# Mutating a nanobody against UPF0250 protein HMPREF1052_1112

The starting design is a nanobody that uses all three CDR loops and part of its framework to sit against HMPREF1052_1112, a UPF0250 protein from Pasteurellaceae. All structures and outcomes here are computed predictions, not laboratory measurements.

Target sequence: MATEQDFEKLKEVMEFPAKMTFKVAGINREGLAADLVAVVQQYLKGDYTPRETKSSKGTYNSVSIDIVAENFDQVETLYKELAKVDGVKLVI

Starting nanobody: QVQLVESGGGLVQAGGSLRLSCAASGYTLSIKAMGWYRQAPGKERELVAGIMIYLGTTYYADSVKGRFTISRDNAKNTVYLQMNSLKPEDTAVYYCAAATDWSLKVKYWGQGTQVTVSS

Modelled complex:
Amino acid sequence: MATEQDFEKLKEVMEFPAKMTFKVAGINREGLAADLVAVVQQYLKGDYTPRETKSSKGTYNSVSIDIVAENFDQVETLYKELAKVDGVKLVI
Amino acid sequence: QVQLVESGGGLVQAGGSLRLSCAASGYTLSIKAMGWYRQAPGKERELVAGIMIYLGTTYYADSVKGRFTISRDNAKNTVYLQMNSLKPEDTAVYYCAAATDWSLKVKYWGQGTQVTVSS
Repeated sequence: MATEQDFEKLKEVMEFPAKMTFKVAGINREGLAADLVAVVQQYLKGDYTPRETKSSKGTYNSVSIDIVAENFDQVETLYKELAKVDGVKLVI
Repeated sequence: QVQLVESGGGLVQAGGSLRLSCAASGYTLSIKAMGWYRQAPGKERELVAGIMIYLGTTYYADSVKGRFTISRDNAKNTVYLQMNSLKPEDTAVYYCAAATDWSLKVKYWGQGTQVTVSS
């Protein structure tokens, strides 16, 4: 029987609080960065200054938000919830 | 899709060194963690070393601490394993592995590279 392979040991050695960046690629629409910040604020109270980079044609926006995570559950939750925001194509 | 290609394996005398490379290609921005597993004949595959690509957090198995160093070059999408003070017990096929979400479950494997340490 094959065993599940994961980097569980990385989770165990990770120190919290941990600084990290969510990079979110999505369509270039008004309010995208604000909507993403609102999601982050729902789970991690604080002020956030998103960094935005638009594609050369302006069709897409890449939004980076720096956070300080207190545990890995917050990281996984934010990954899932940011992906649900309208216009988001990818959360990395 | 992510593809992982290992290189750097081979035959080395005990006490010697090797450097393994794992180059990632394809949808590499999704990669959250990479690392090295090894499997010796008749044994289960074990995690040797891992690194969170953006956070930089590293892990080492107790059997390799102080001898092996994992590092990354994000510009080249490549992870390295510097293996020093090699012992016959380090003989195994070494596999590069990658996780592409925050669950950190391995989703992609390389084909493996043989490391043989002779006494």

Numbering runs sequentially along each chain, without an antibody scheme. Target Phe7, in a loop, lies among binder Ala33, Tyr37, Leu47, Ala97, Ala99, Leu104 and Val106. CDR2 covers target Leu10, Val13 and Met14, while CDR3's Trp102 rests against target Met20, Phe72, Val75 and Tyr79. Each trial is compared with the parent sequence, the best design up to that point.

## Trial 1: A33F and D101R

Q: What happens with A33F in CDR1 and D101R in CDR3?

A: The pair is predicted to be strongly damaging. Binder Ala33 touches target Phe7 and binder Asp101 meets target Tyr79, but the mutant cannot be placed reliably. Crowding around Phe7 is a plausible cause, though arginine may contribute.

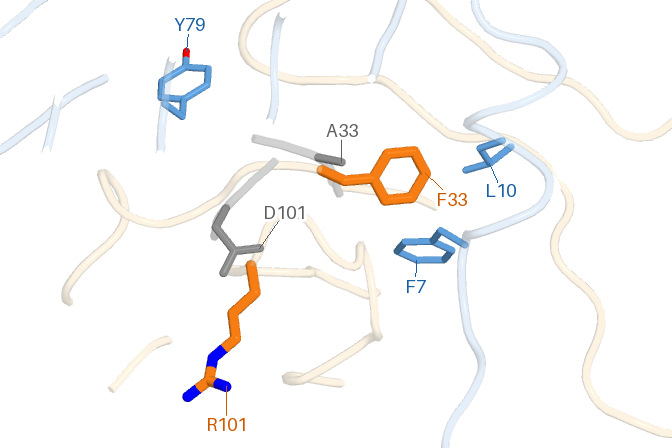
A33F and D101R beside target Phe7, Leu10 and Tyr79, with old side chains gray, new ones orange and target residues blue. Throughout, dashed lines are the polar contacts of just the one model drawn; the text follows the consensus of the predictions, so the two can differ.

## Trial 2: L29F and L55F

Q: How do L29F in CDR1 and L55F in CDR2 fare?

A: They are predicted to be advantageous, and both enter the parent sequence. Binder position 29 goes from grazing target Ile92 to lying against it and Leu90. Binder Phe55 keeps target Met14 and adds Met20, suggesting that larger rings reach more hydrophobic surface. Nearby, binder Tyr54 gains target Met20 and a hydrogen bond to the Thr21 backbone.

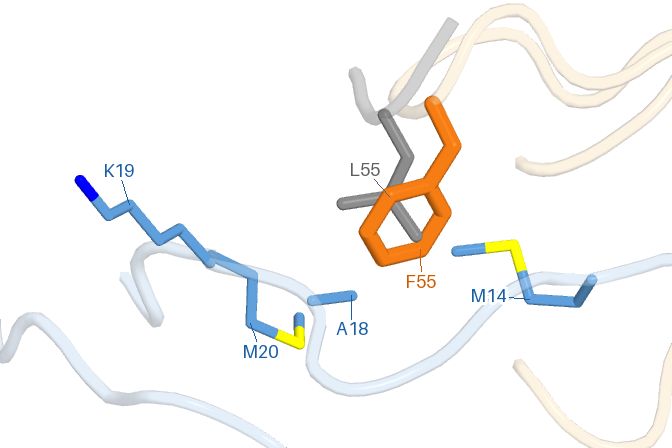
L55F with target Met14, Ala18, Lys19 and Met20.

## Trial 3: F29G and F55I

Q: What about F29G and F55I at the same positions?

A: This combination is predicted to be damaging. Binder Gly29 gives up the packing against target Leu90 and Ile92, while binder Ile55 holds target Met14 but loses Met20. Binder Tyr54 also loses its new contacts, so reduced coverage may explain the decline.

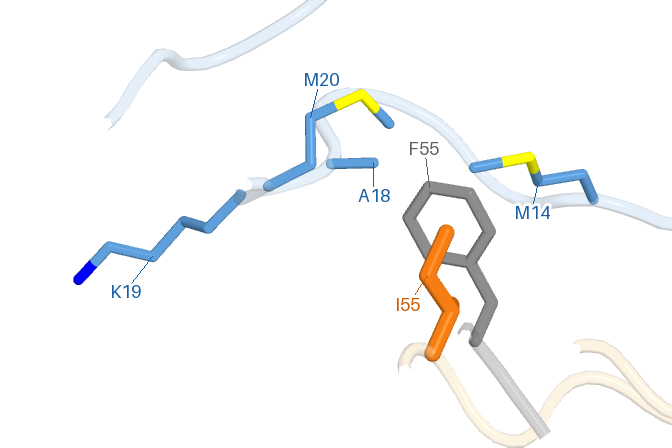
F55I with target Met14, Ala18, Lys19 and Met20.

## Trial 4: L104M

Q: What does L104M do in CDR3?

A: It is predicted to be tolerated, leaving the parent sequence unchanged. Methionine keeps leucine's backbone hydrogen bond with target Phe7 and its contacts with Phe7, Lys11 and Phe72. It also reaches target Leu10, without evident benefit.

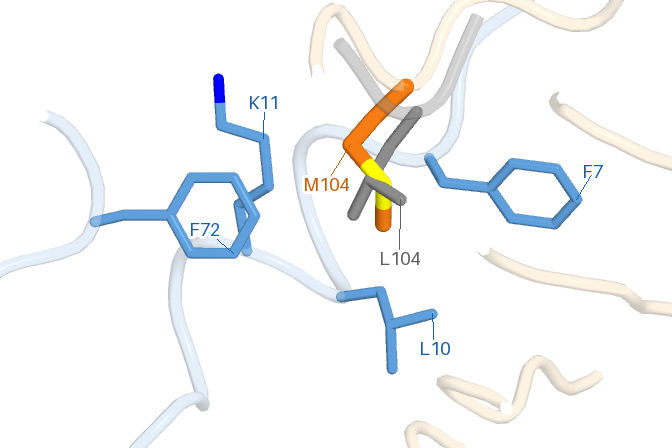
L104M among target Phe7, Leu10, Lys11 and Phe72.

## Trial 5: M52F and L104H

Q: How does M52F in CDR2 combine with L104H?

A: The two are predicted to be tolerated, and neither is kept. Binder Phe52 adds target Lys11 to methionine's contacts with Leu10, Met14 and Phe72. Binder His104 preserves leucine's partners and backbone bond, which suggests some freedom in that side chain.

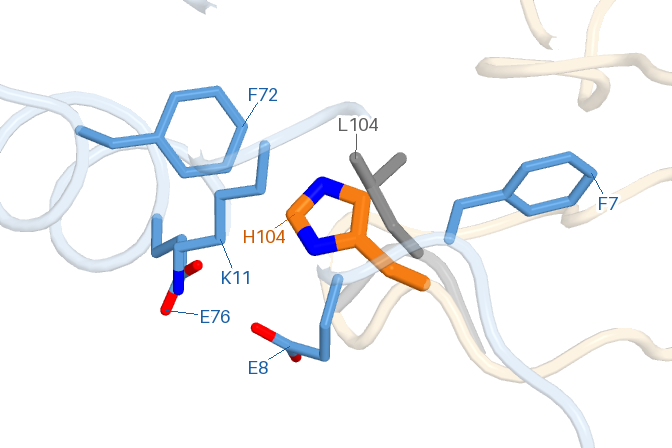
L104H near target Phe7, Lys11 and Phe72.

## Trial 6: G50D, I51V and A97S

Q: What follows from G50D and I51V in CDR2, plus A97S in CDR3?

A: Together they are predicted to be severely damaging, with no dependable bound arrangement. In the parent sequence, Gly50 and Ile51 skim target Leu10, and Ala97 meets target Phe7. Burying a charge near these greasy residues could be costly, but no mutation is isolated.

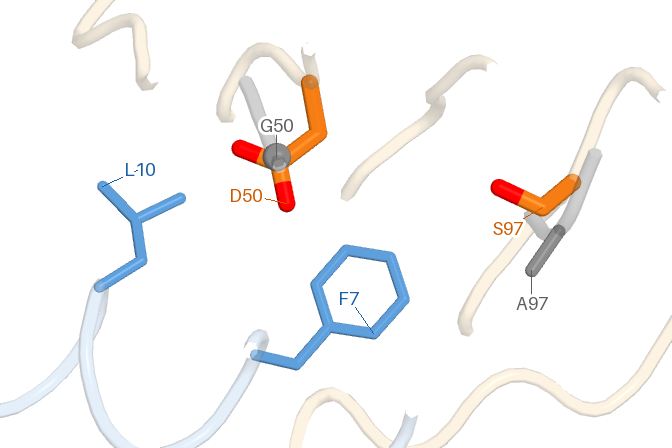
G50D and A97S beside target Phe7 and Leu10.

## Trial 7: A99L and S103G

Q: How does CDR3 respond to A99L and S103G?

A: These mutations are predicted to be strongly damaging. Beforehand, binder Ala99 touches target Phe7, and the backbone of binder Ser103 hydrogen-bonds to target Lys11. Afterward, the nanobody's placement is uncertain. Leucine may crowd Phe7, and glycine may loosen the loop.

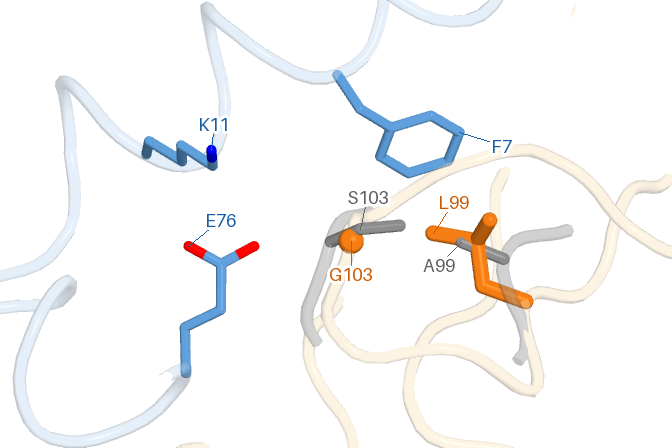
A99L and S103G with target Phe7, Lys11 and Glu76.

## Trial 8: M52L

Q: What is the effect of M52L in CDR2?

A: It is predicted to be advantageous and joins the parent sequence. Both side chains contact target Leu10, Met14 and Phe72, so contacts alone do not explain the gain. Leucine, being less flexible, may settle onto this hydrophobic patch at lower cost.

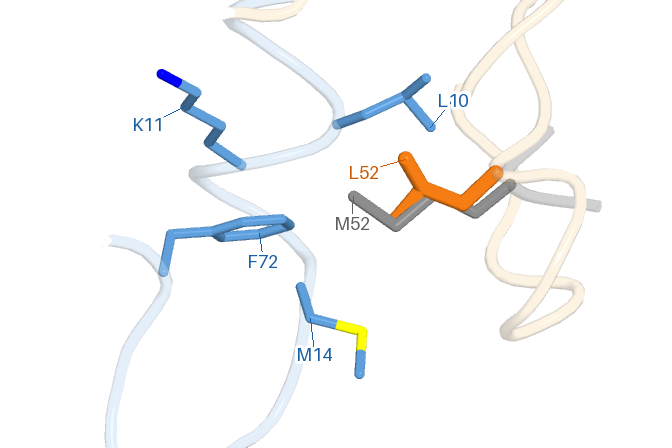
M52L against target Leu10, Lys11, Met14 and Phe72.

## Trial 9: M34I and I51T

Q: What comes of M34I in CDR1 and I51T in CDR2?

A: The pair is predicted to be tolerated but is not retained. Before and after, binder positions 34 and 51 only brush target Phe7 and Leu10, respectively, which may explain the indifference. Binder Ala97 slips away from target Phe7.

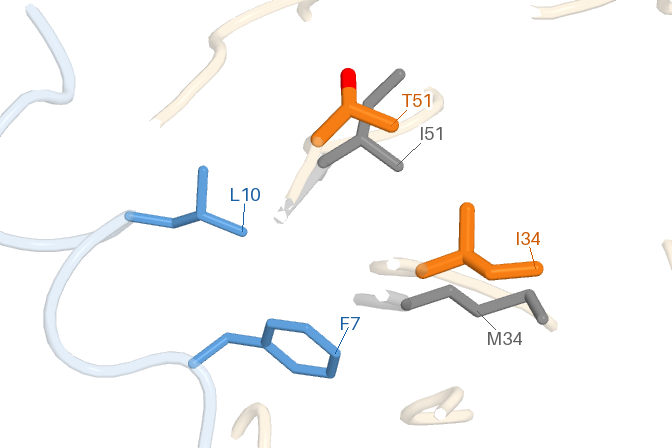
M34I and I51T near target Phe7 and Leu10.

## Trial 10: W102L

Q: How does W102L in CDR3 turn out?

A: This single mutation is predicted to be severely damaging. Leucine still meets target Phe72, Val75, Glu76 and Tyr79, and adds a backbone hydrogen bond to target Lys11. However, binder Tyr54 loses target Met20 and Thr21. Tryptophan's broad ring probably fills this helical surface better: having the same neighbors need not mean fitting equally well.

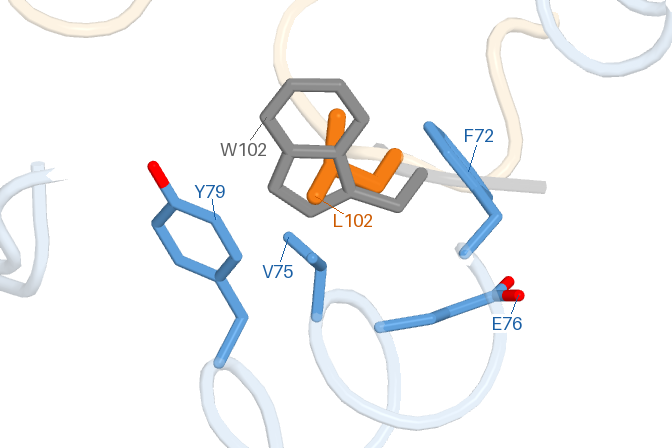
W102L against target Phe72, Val75, Glu76 and Tyr79.

## Trial 11: L52G and Y54S

Q: What happens when CDR2 takes L52G and Y54S?

A: The change is predicted to be strongly damaging. Binder Gly52 forfeits the packing against target Leu10, Met14 and Phe72, and binder Ser54 loses target Met20 and the Thr21 hydrogen bond. Stripping away hydrophobic cover is a likely cause.

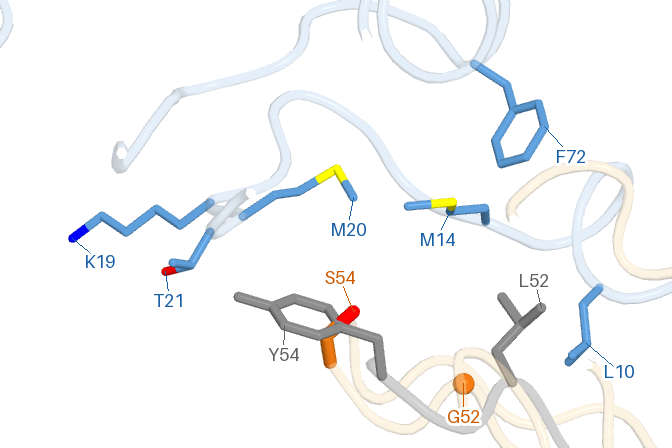
L52G and Y54S with target Leu10, Met14, Met20, Thr21 and Phe72.

## Trial 12: G50R and Y59F

Q: Where do G50R and Y59F, both in CDR2, lead?

A: They are predicted to be highly damaging, leaving no trustworthy complex. In the parent sequence, Gly50 lies near target Phe7 and Leu10, and Tyr59 rests on target Lys9 and Leu10. As in trial 6, binder position 50 may lack room for a charged side chain, though losing tyrosine's hydroxyl could also matter.

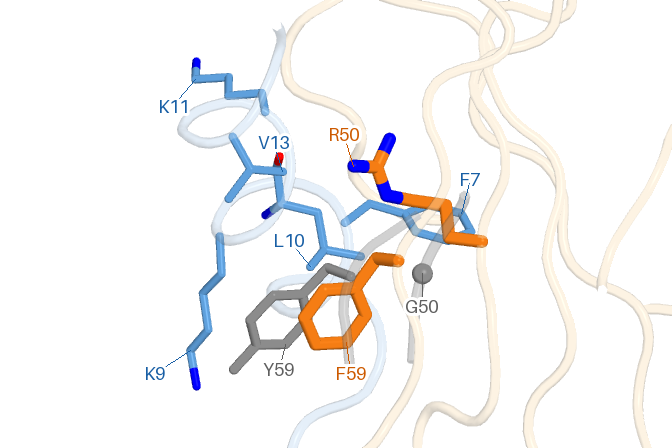
G50R and Y59F near target Phe7, Lys9, Leu10 and Val13.

## Trial 13: Y54V

Q: What does Y54V do in CDR2?

A: Valine is predicted to be tolerated, and tyrosine stays in the parent sequence. Contact with target Met20 survives while the hydrogen bond to target Thr21 disappears, so that bond seems dispensable.

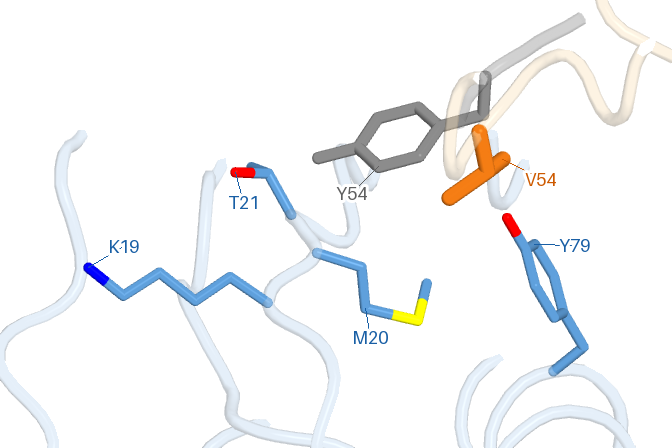
Y54V with target Lys19, Met20, Thr21 and Tyr79.

## Trial 14: G35S and A99I

Q: How do G35S in CDR1 and A99I in CDR3 fare?

A: This pair is predicted to be severely damaging. The nanobody shifts, binder positions 33, 35 and 99 lose touch with target Phe7, and binder Tyr37 loses its hydrogen bond to target Asp6. Added bulk plausibly squeezes Phe7 from its pocket.

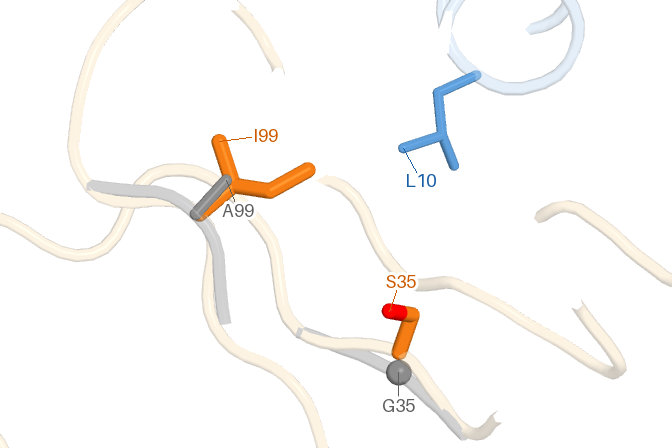
A99I and G35S near target Leu10, with the old binder overlaid on the new pose.

## Trial 15: Y54F and S103G

Q: What results from Y54F in CDR2 with S103G in CDR3?

A: The combination is predicted to be damaging. Binder Phe54 no longer holds target Met20 or Thr21, and binder Gly103 loses the backbone hydrogen bond to target Lys11. Glycine may make CDR3 too mobile, but the two effects cannot be separated.

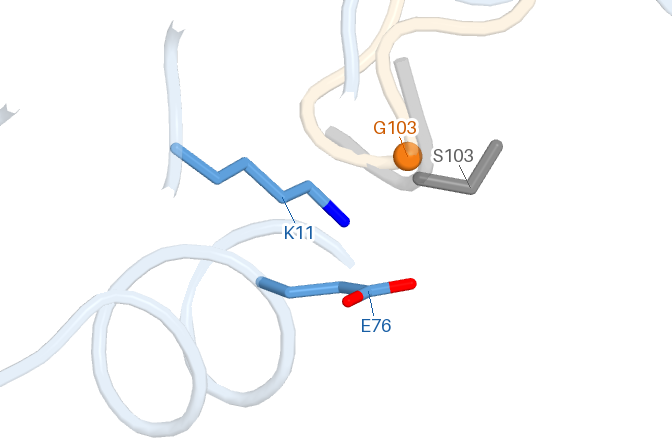
S103G beside target Lys11 and Glu76.

## Trial 16: D101G and S103T

Q: What do D101G and S103T do to CDR3?

A: They are predicted to be advantageous and are carried forward. Binder Thr103 keeps the backbone bond to target Lys11 and adds packing against Glu76 and Tyr79, perhaps through its extra methyl group. Binder Gly101 grazes target Tyr79, replacing an aspartate with no stable partner in the parent sequence. Binder Trp102 gains target Phe22, while binder Tyr54 loses its hydrogen bond. Either mutation could drive the improvement.

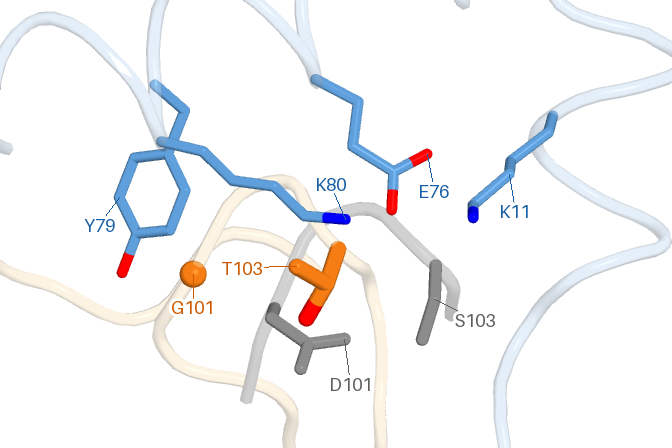
D101G and S103T with target Lys11, Glu76, Tyr79 and Lys80.

## Trial 17: F29Q, Y54D and V106I

Q: What happens with F29Q, Y54D and V106I, one in each CDR?

A: The trio is predicted to be advantageous, and all are kept. Binder Ile106 retains valine's backbone bond with target Gln5 and contacts with Gln5 and Phe7, adding Asp6. Binder Gln29 only skims target Ile92, where phenylalanine packs, and binder Asp54 drops a faint contact with target Lys19. Fuller packing at 106 may help, as may polar residues at the interface's edge.

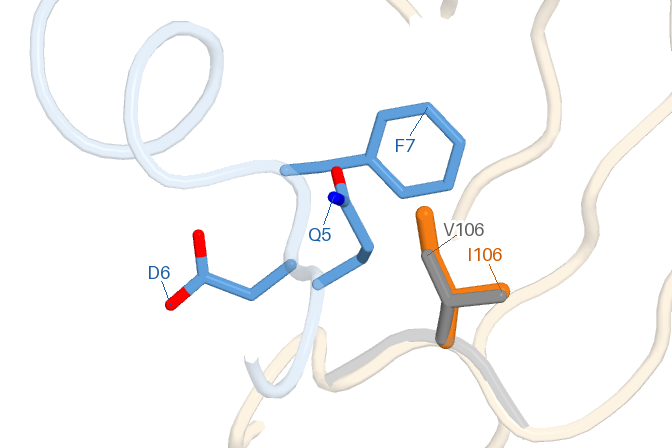
V106I alongside target Gln5, Asp6 and Phe7.

## The resulting design

The best design comes from trial 17 and is predicted to be far better than the start, with a confidently modelled interface. It carries L29Q, M52L, Y54D, L55F, D101G, S103T and V106I.

Final nanobody: QVQLVESGGGLVQAGGSLRLSCAASGYTQSIKAMGWYRQAPGKERELVAGILIDFGTTYYADSVKGRFTISRDNAKNTVYLQMNSLKPEDTAVYYCAAATGWTLKIKYWGQGTQVTVSS

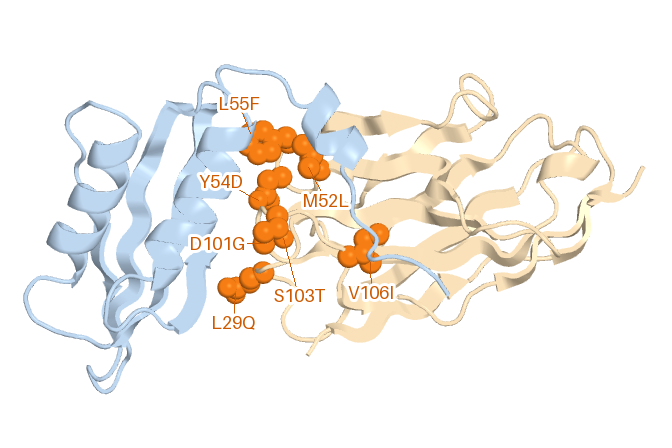
The final complex, with the target pale blue, the binder pale orange and side chains that differ from the start as orange spheres.

## What this target wants

The predictions favor a roomy pocket for target Phe7, with small binder residues at 33, 35, 50, 97 and 99 beside framework Tyr37 and Leu47. Every trial enlarging one of those small residues fares much worse, although each includes another mutation. Binder positions 104 and 106 hold the same target loop through backbone hydrogen bonds, with leucine or methionine suiting 104 and isoleucine at 106 in the best design.

Elsewhere, the models prefer leucine at binder position 52 over target Leu10 and Met14, and tryptophan at 102 against the target helix bearing Phe72, Val75 and Tyr79. Single mutations support both choices. Binder Phe55 and Thr103 also look favorable, on evidence from combinations, while positions 29 and 54 can accept polar residues. The changes to avoid are bulk or charge around target Phe7, shrinking binder Trp102, and probably glycine at binder positions 52 and 103.